# Minibinder mutations against a DUF3347 protein

The target is a DUF3347 domain-containing protein from Verrucomicrobiales.

Target sequence: MKNTTLVNTVSLAIFGFSMAVMPLHAAEHNHASHSKIEAHADHMLEGYNVVASALYKDDLATAKKAAAGIVKHDKKSSLAAPAKELSNAKTIAEARKSFNALSAAAIKIAETEKGYKVAHCPMANGNKGGDWLQKNSDKTVNNPYFGAMMAHCGSFKK

Starting binder: MIVMSDEEFYEMLKDGMKEPFEALMAKLRKAVEESGGEYEIDEEFYKESDALIEEWLERKRRR

Computed backbone of the complex, before any changes:
């Protein structure tokens, strides 16, 4: 990178200079690690999207299976705890309660990703409001908190 | 704004309140579209929502 010289000109420290070069190598590795983190995050968000879509369709079984897949893929992800809870739900109402926490974690992941937008329904969660992600390609709000009861409740946020 | 359990809110929608809330939601969506997507839910929306909930609670109490 031709612009790395801006930081490196603070090189008045005689022997610390060699140590500064090591952080630049770490930065290059962080770039490669950043690309792998983006691919992993995108994969996790695809699993989330299957859960959200299933709940929109009132399909508890598919939602639970997808949530279990999230846990299996990375039990240390911020999605894992709410996904595990959702995978153990006995009713769609229980699954939707866990989905609120799952969505919050997914939205935070999506802050550094492309391809998703946030939707909001003010009536979700007993009128407390609820957010979720949908792919940018989606043309309609597809509400996972209500399914068929209020399938298009909500609006996309900027 | 009035908050209730998820189960009670769903019960309310099944008990004749689906259509009024859908109408309220349609008003919100139109406002969002007219603003170019930067509309913030305002006090009027929450007052209308609360009024619908209060109407349902009153009807339920009379039963």
């Amino acid at each position: 990178m031709k612009n790395t010289t801006l930081v490196n000109t603070v090189s008045l420290a005689i022997f610390g200079f060699s140590m500064a070069v090591m952080p630049l190598h770490a930065a290059e590795h962080n770039h490669a690690s950043h690309s792998k983190i983006e691919a992993h995050a995108d994969h996790m968000l695809e699993g989330y999207n299957v859960v959200a879509s299933a709940l929109y369709k009132d399909d508890l079984a598919t939602a639970k299976k997808a949530a279990a897949g999230i846990v299996k893929h990375d039990k240390k992800s911020s999605l894992a705890a709410p996904a595990k809870e959702l995978s153990n739900a006995k009713t769609i109402a229980e699954a939707r309660k866990s989905f609120n926490a799952l969505s919050a974690a997914a939205i935070k992941i999506a802050e550094t990703e492309k391809g998703y937008k946030v939707a909001h329904c003010p009536m979700a969660n007993g009128n407390k409001g609820g957010d979720w992600l949908q792919k940018n390609s989606d043309k309609t709000v597809n509400n996972p908190y209500f399914g068929a009861m209020m399938a298009h409740c909500g609006s996309f946020k900027k | 704004m009035i908050v209730m359990s998820d189960e009670e809110f769903y019960e309310m929608l099944k008990d004749g309140m689906k259509e009024p809330f859908e109408a309220l939601m349609a008003k919100l969506r139109k406002a969002v579209e007219e603003s170019g997507g930067e509309y913030e839910i305002d006090e009027e929306f929450y007052k209308e929502s609360d009024a619908l909930i209060e109407e349902w609670l009153e009807r339920k109490r009379r039963r």

All structures here are predicted, and each binding outcome is computed from them rather than measured.

## The binder's loops and second helix

The first step is p.Gly37Tyr, in the loop after helix 2, where glycine only grazes target Phe156 and Lys158. Predicted binding is greatly improved, and this becomes the working design. The tyrosine packs against target Phe156, Lys157 and Lys158, probably covering surface that glycine, with no side chain, leaves exposed.

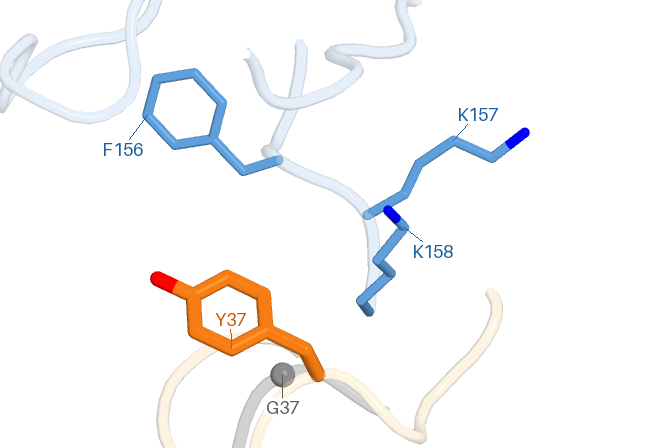
p.Gly37Tyr beside target Phe156, Lys157 and Lys158, with the old side chain gray, the new one orange and target residues blue. Here and below, any dashes link polar atoms that lie close in one sampled model; the text follows the consensus of the predictions, so the two can differ.

Next, p.Met1Tyr replaces the N-terminal methionine, which brushes target Asn127 and Lys128. Computed binding goes down, so methionine stays. The ring makes equally faint contact, and binder Arg29 loses its packing on target Ser155, with no evident link to the mutation.

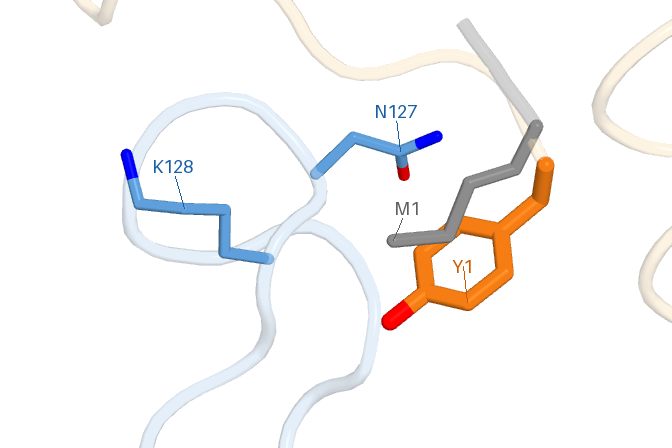
p.Met1Tyr with target Asn127 and Lys128.

The third step combines p.Arg29Gln, p.Ile41Val and p.Tyr46Phe. Arg29, in helix 2, hydrogen-bonds to the target backbone at His152 and Gly154 and rests on Ser155. In helix 3, Ile41 packs on target Pro122, while Tyr46 packs on Pro122 and Asn127 and bonds to their backbone. Predicted affinity falls, and the set is dropped. Gln29 keeps the hydrogen bonds and Val41 the packing, but Phe46 has no lasting contact. The missing hydroxyl is a plausible cause, though it is not tested alone.

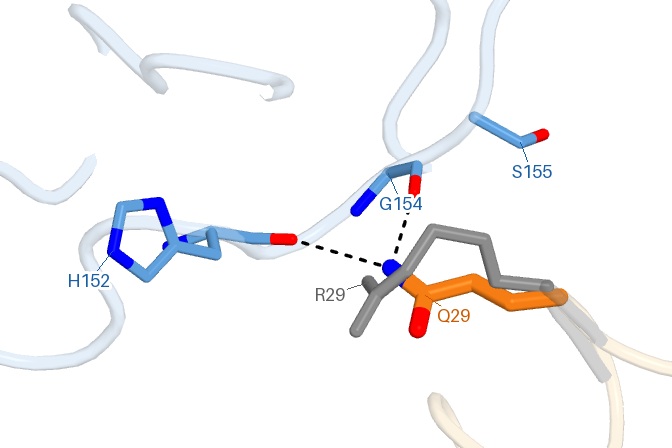
p.Arg29Gln with target His152, Gly154 and Ser155.

In helix 2, p.Phe21Tyr adds a hydroxyl to a ring lying against target Met123. Predicted binding is sharply reduced, and the mutation is discarded. Tyr21 touches target Met123 and Met150, while binder Phe9 loses contact with target Asn127. A polar tip may be costly between these greasy methionines.

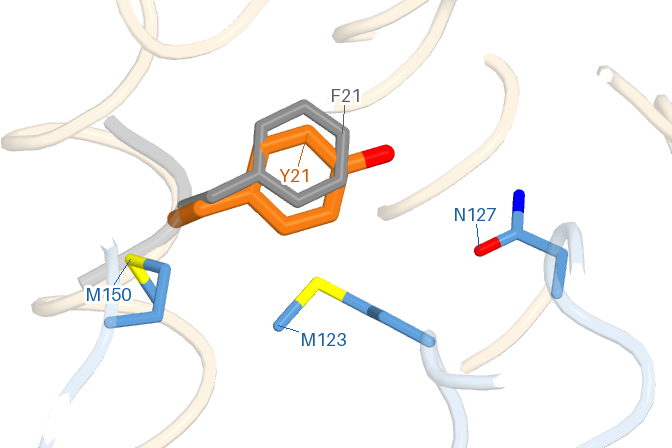
p.Phe21Tyr with target Met123, Asn127 and Met150.

## The first two helices and the N-terminus

With p.Lys14Glu, the charge is reversed on a helix 1 residue that packs on target Met149. Predicted affinity falls steeply, so lysine is retained. Glutamate still touches Met149, and the contacts do not explain the loss, although charge may matter.

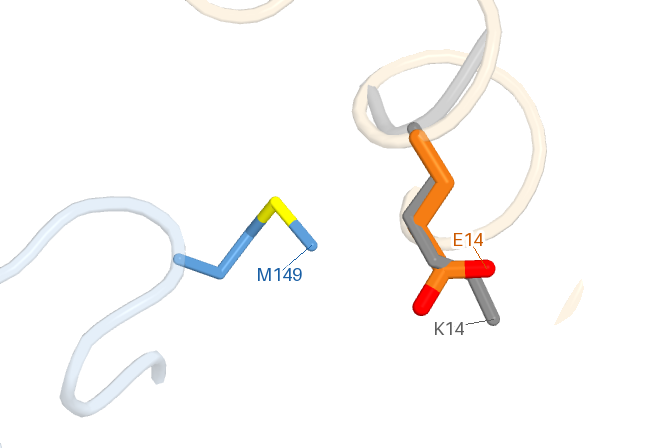
p.Lys14Glu with target Met149.

The following step makes p.Asp6Pro, p.Lys14Ser and p.Ser49Ala together. Asp6, in helix 1, packs on target Asn125 and bonds to the Gly126 backbone, Lys14 lies on Met149, and Ser49, in helix 3, hydrogen-bonds to Asn127. Computed binding goes far down, and none is kept. Pro6 packs on target Asn125 and Gly126 without the hydrogen bond, Ser14 hardly reaches Met149, and Ala49 loses steady contact. Any of these losses could contribute.

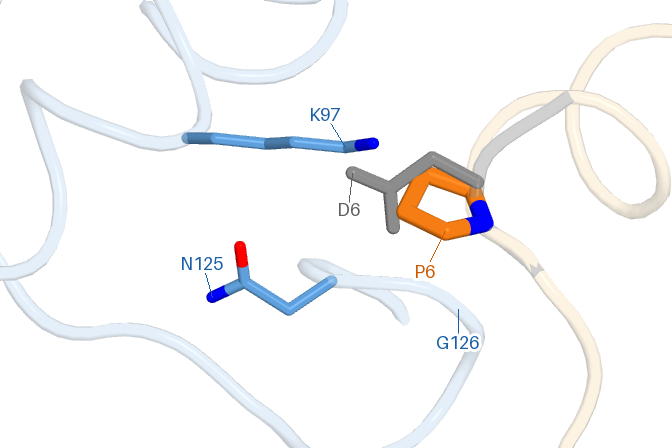
p.Asp6Pro with target Lys97, Asn125 and Gly126.

At a helix 2 position with no consistent target contact, p.Leu28Tyr introduces a ring. This is predicted to strengthen binding greatly, and it joins the working design. Tyr28 packs on target Pro122, and aromatic rings often sit well against proline, which may explain the gain. Other contacts shift too: binder Leu13 trades target Met150 for Met123, Lys18 reaches Met150, and Tyr37 meets His120.

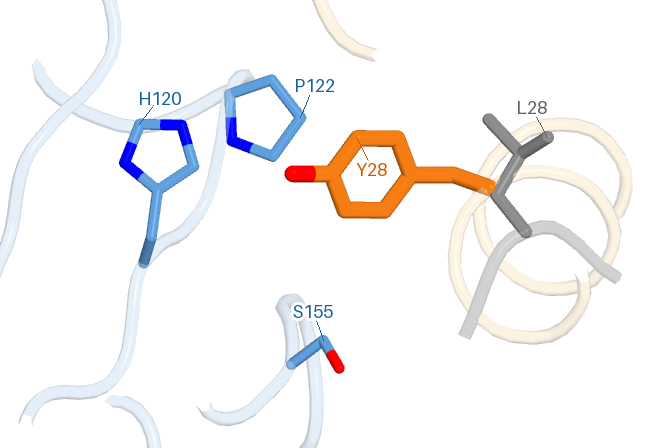
p.Leu28Tyr with target His120, Pro122 and Ser155.

Back at the N-terminus, p.Met1Val shortens the side chain that skims target Asn127 and Lys128. Predicted binding is essentially unchanged, and methionine remains. Valine makes no steady contact, suggesting that those light touches contribute little.

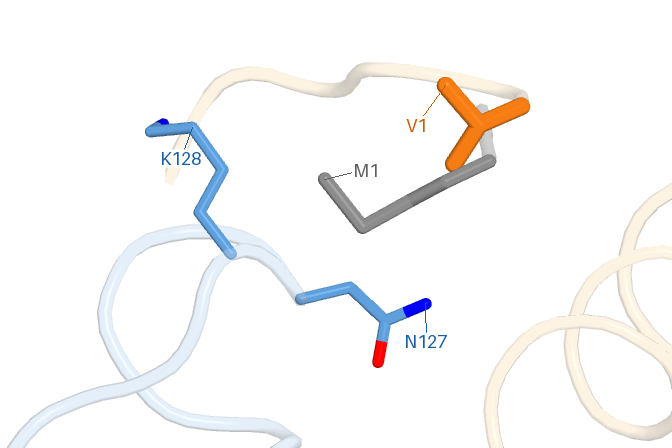
p.Met1Val with target Asn127 and Lys128.

In helix 2, p.Lys18Arg replaces a lysine packed on target Met149 and Met150. Computed binding stays about level, so the mutation is not adopted. Arginine bonds to the target backbone at Ala148 and Met149 but gives up packing on Met150, perhaps an even exchange.

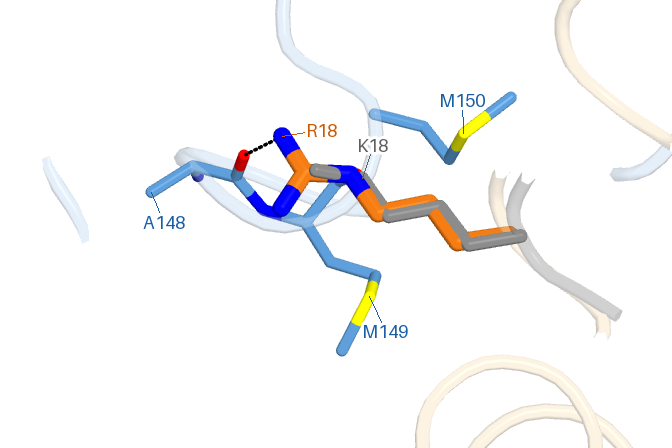
p.Lys18Arg with target Ala148, Met149 and Met150.

## Around target His120 and Pro122

This step brings together p.Tyr10Phe, p.Arg29Gln and p.Tyr46His. Tyr10, in helix 1, packs on target Met149, and Arg29 bonds to the His152 and Gly154 backbone. Tyr46 packs on target Pro122 and Asn127 and bonds to the backbone of Pro122, Lys128 and Gly129. Predicted affinity rises, and all three enter the working design.

Phe10 packs on target Phe146 as well as Met149, Gln29 preserves the backbone bonds, and His46 packs on Pro122 while bonding to the Pro122 and Asn127 backbone. A nonpolar ring may suit position 10, and histidine, unlike the earlier phenylalanine, keeps a hydrogen-bond donor at 46. No single mutation can be credited.

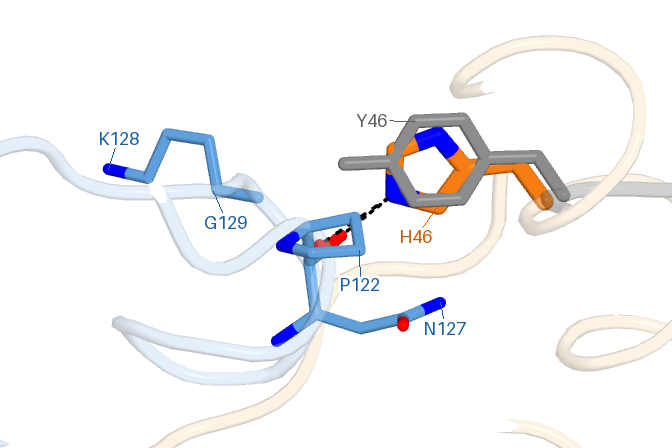
p.Tyr46His with target Pro122, Asn127, Lys128 and Gly129.

Next come p.Tyr28Lys, p.Tyr37Trp and p.Ile53Ala. Tyr28 rests on target Pro122, Tyr37 on His120 and Lys157, and Ile53, in helix 3, on Asn127. Predicted binding is strongly reduced, and the set is rejected. Trp37 packs on target His120 and Pro122 and bonds to Ser155, but Lys28 and Ala53 lack stable contacts. Binder Ile2 and Met4 also lose their backbone bonds to the target. These losses may outweigh anything tryptophan adds.

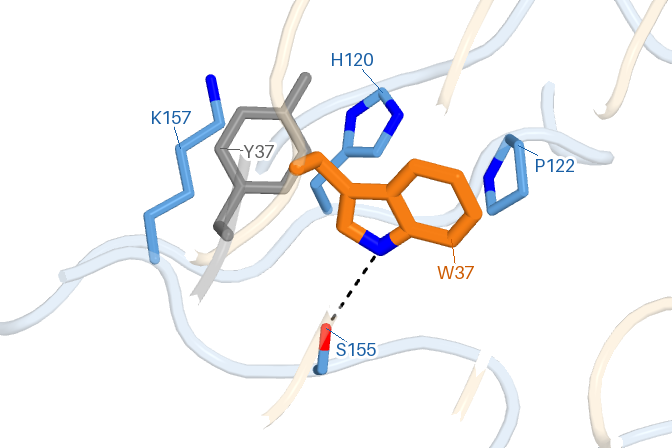
p.Tyr37Trp with target His120, Pro122, Ser155 and Lys157.

In helix 3, p.Asp42Met replaces an aspartate that packs against and hydrogen-bonds to target His120. The change is predicted to weaken binding and is not kept. Methionine packs on target Pro122 instead, which apparently does not make up for the lost polar pairing.

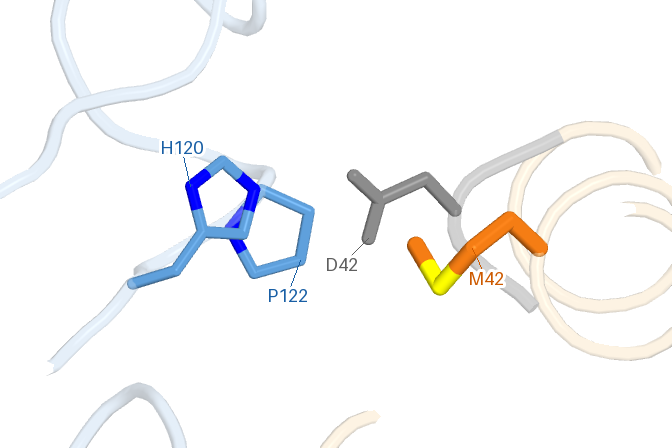
p.Asp42Met with target His120 and Pro122.

Another step applies p.Ile2Val, p.Phe21Leu and p.Tyr28Met. Ile2, in the N-terminal loop, bonds through its backbone to target Asn127, while Phe21 lies on Met123 and Tyr28 on Pro122. Computed binding goes down, and the working design stands. Val2 and Leu21 preserve their contacts, but Met28 does not hold Pro122, and binder Lys18 leaves target Met149 and Met150. Losing the ring at 28 is a likely, though unisolated, cause.

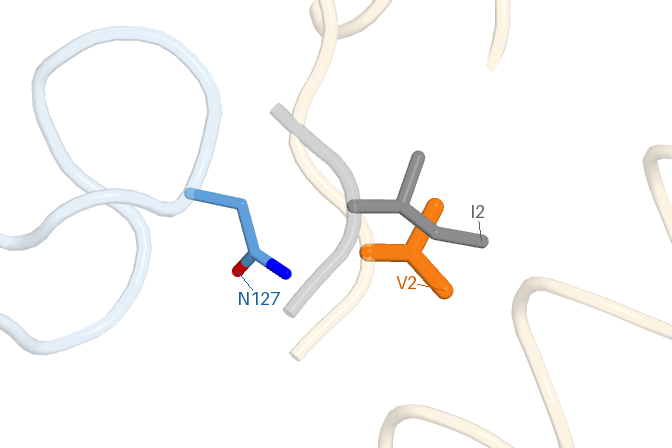
p.Ile2Val with target Asn127.

## Along target Met123 to Asn127

The mutation p.Asp6Glu lengthens a side chain that now only grazes target Ala93, Asn125 and Gly126. Predicted affinity holds roughly steady, and aspartate stays. Glutamate brushes target Ala93, Arg96, Lys97 and Gly126, seemingly too loosely to profit from the positive charges there.

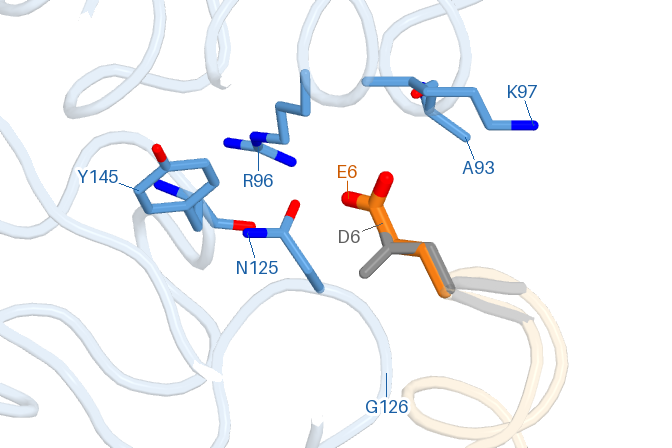
p.Asp6Glu with target Ala93, Arg96, Lys97, Asn125, Gly126 and Tyr145.

Then p.Met4Ile, p.Glu7Asp and p.Phe21Met are made together. Met4, in the N-terminal loop, packs on target Gly126 and shares a backbone hydrogen bond with it. Glu7, in helix 1, touches target Ala93, and Phe21 touches Met123. Predicted binding is about unchanged, and the set is left out. Ile4 retains the backbone bond, Asp7 scarcely reaches Ala93, and Met21 still packs on Met123. Binder Asp50 gains a bond to target Asn127, so small gains and losses may cancel.

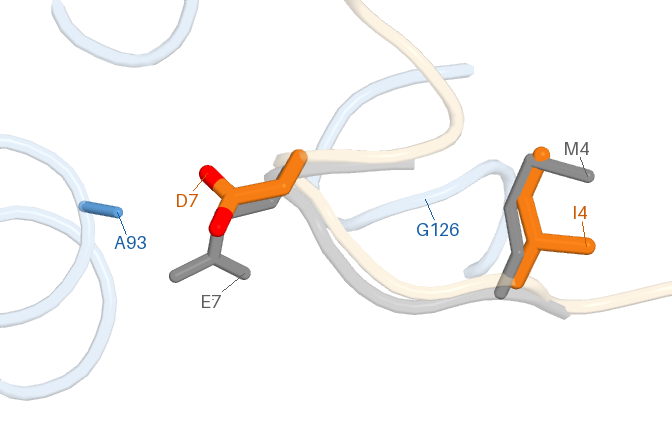
p.Met4Ile and p.Glu7Asp with target Ala93 and Gly126.

With p.His46Leu, a nonpolar side chain replaces the histidine that packs on target Pro122 and bonds to the Pro122 and Asn127 backbone. Predicted affinity falls, so histidine is kept. Leucine, like phenylalanine before it, forms no steady contact, suggesting that this position needs a hydrogen-bond donor.

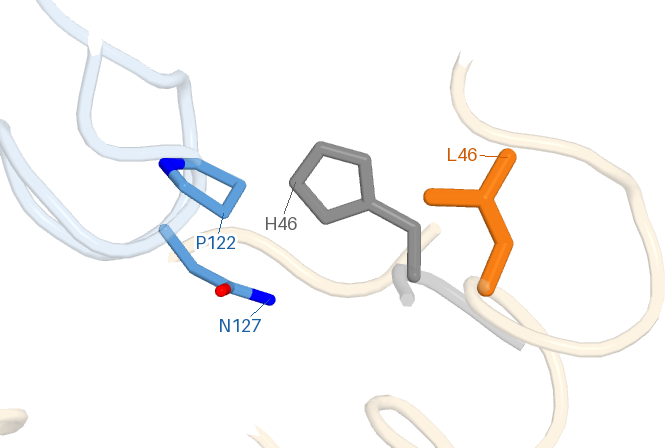
p.His46Leu with target Pro122 and Asn127.

The next combination is p.Phe9Trp, p.Phe10His and p.Asp42Asn. Phe9, in helix 1, packs on target Met123, Gly126, Asn127 and Phe146. Phe10 covers target Phe146 and Met149, and Asp42 pairs with His120. Together they are predicted to weaken binding, and they are dropped. Trp9 gains a bond to the target Met123 backbone but leaves Gly126, His10 loses Phe146, and Asn42 lets go of His120. Poorer nonpolar packing or the missing carboxylate could be responsible.

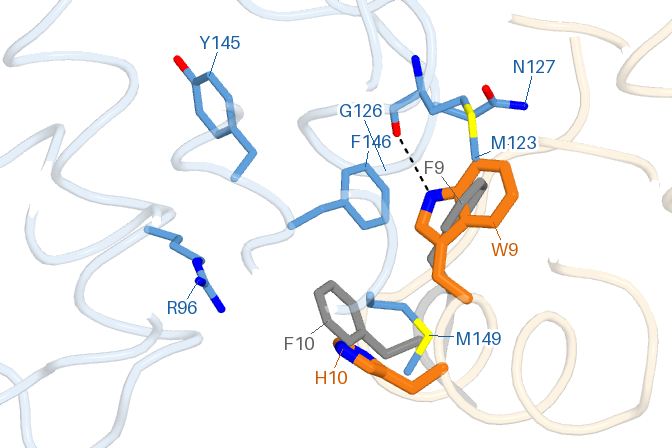
p.Phe9Trp and p.Phe10His with target Arg96, Met123, Gly126, Asn127, Tyr145, Phe146 and Met149.

With p.Phe21Ala, the ring that lies on target Met123 is removed. Computed binding barely moves, and phenylalanine stays. Alanine touches target Met123 and Met150. The ring thus seems dispensable, and tyrosine's earlier penalty more likely reflects a poorly accommodated hydroxyl.

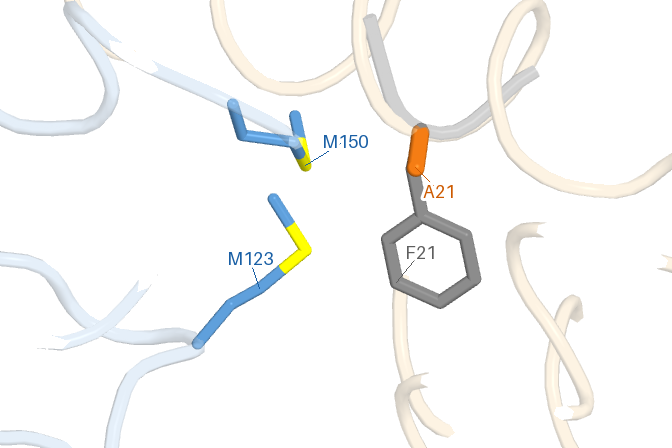
p.Phe21Ala with target Met123 and Met150.

## The complete interface

The best design carries p.Tyr10Phe, p.Leu28Tyr, p.Arg29Gln, p.Gly37Tyr and p.Tyr46His. Its predicted binding is greatly improved over the start, and its interface is modelled with confidence.

Final binder: MIVMSDEEFFEMLKDGMKEPFEALMAKYQKAVEESGYEYEIDEEFHKESDALIEEWLERKRRR

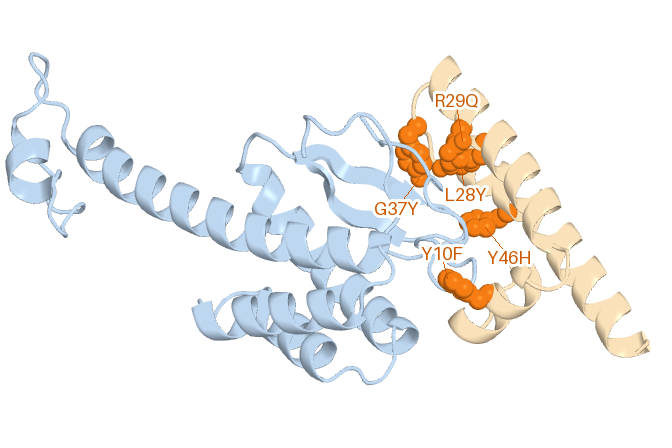
The final complex, with the target pale blue, the binder pale orange and side chains that differ from the start as orange spheres.

The predictions most clearly favor tyrosine at binder position 28, against target Pro122, and at 37, against target His120 and Lys157. Across target Met123, Phe146, Met149 and Met150, the favored design lays nonpolar side chains, including Phe9, Phe10, Leu13 and Met25, although their separate contributions are untested. Position 21 tolerates a nonpolar residue as small as alanine.

Polar contacts border this patch. The predictions favor aspartate at binder position 42 for target His120, and a donor such as histidine at 46 for the Pro122 and Asn127 backbone. Either glutamine or arginine at 29 reaches the target backbone at His152 and Gly154. Lys14 is best kept beside target Met149, whereas Arg18, Glu6 and Val1 in the binder make little predicted difference.

The computed outcomes argue against tyrosine at binder positions 1 and 21, glutamate at 14, and purely nonpolar side chains at 42 or 46. Less directly, they also discourage giving up the ring at 28.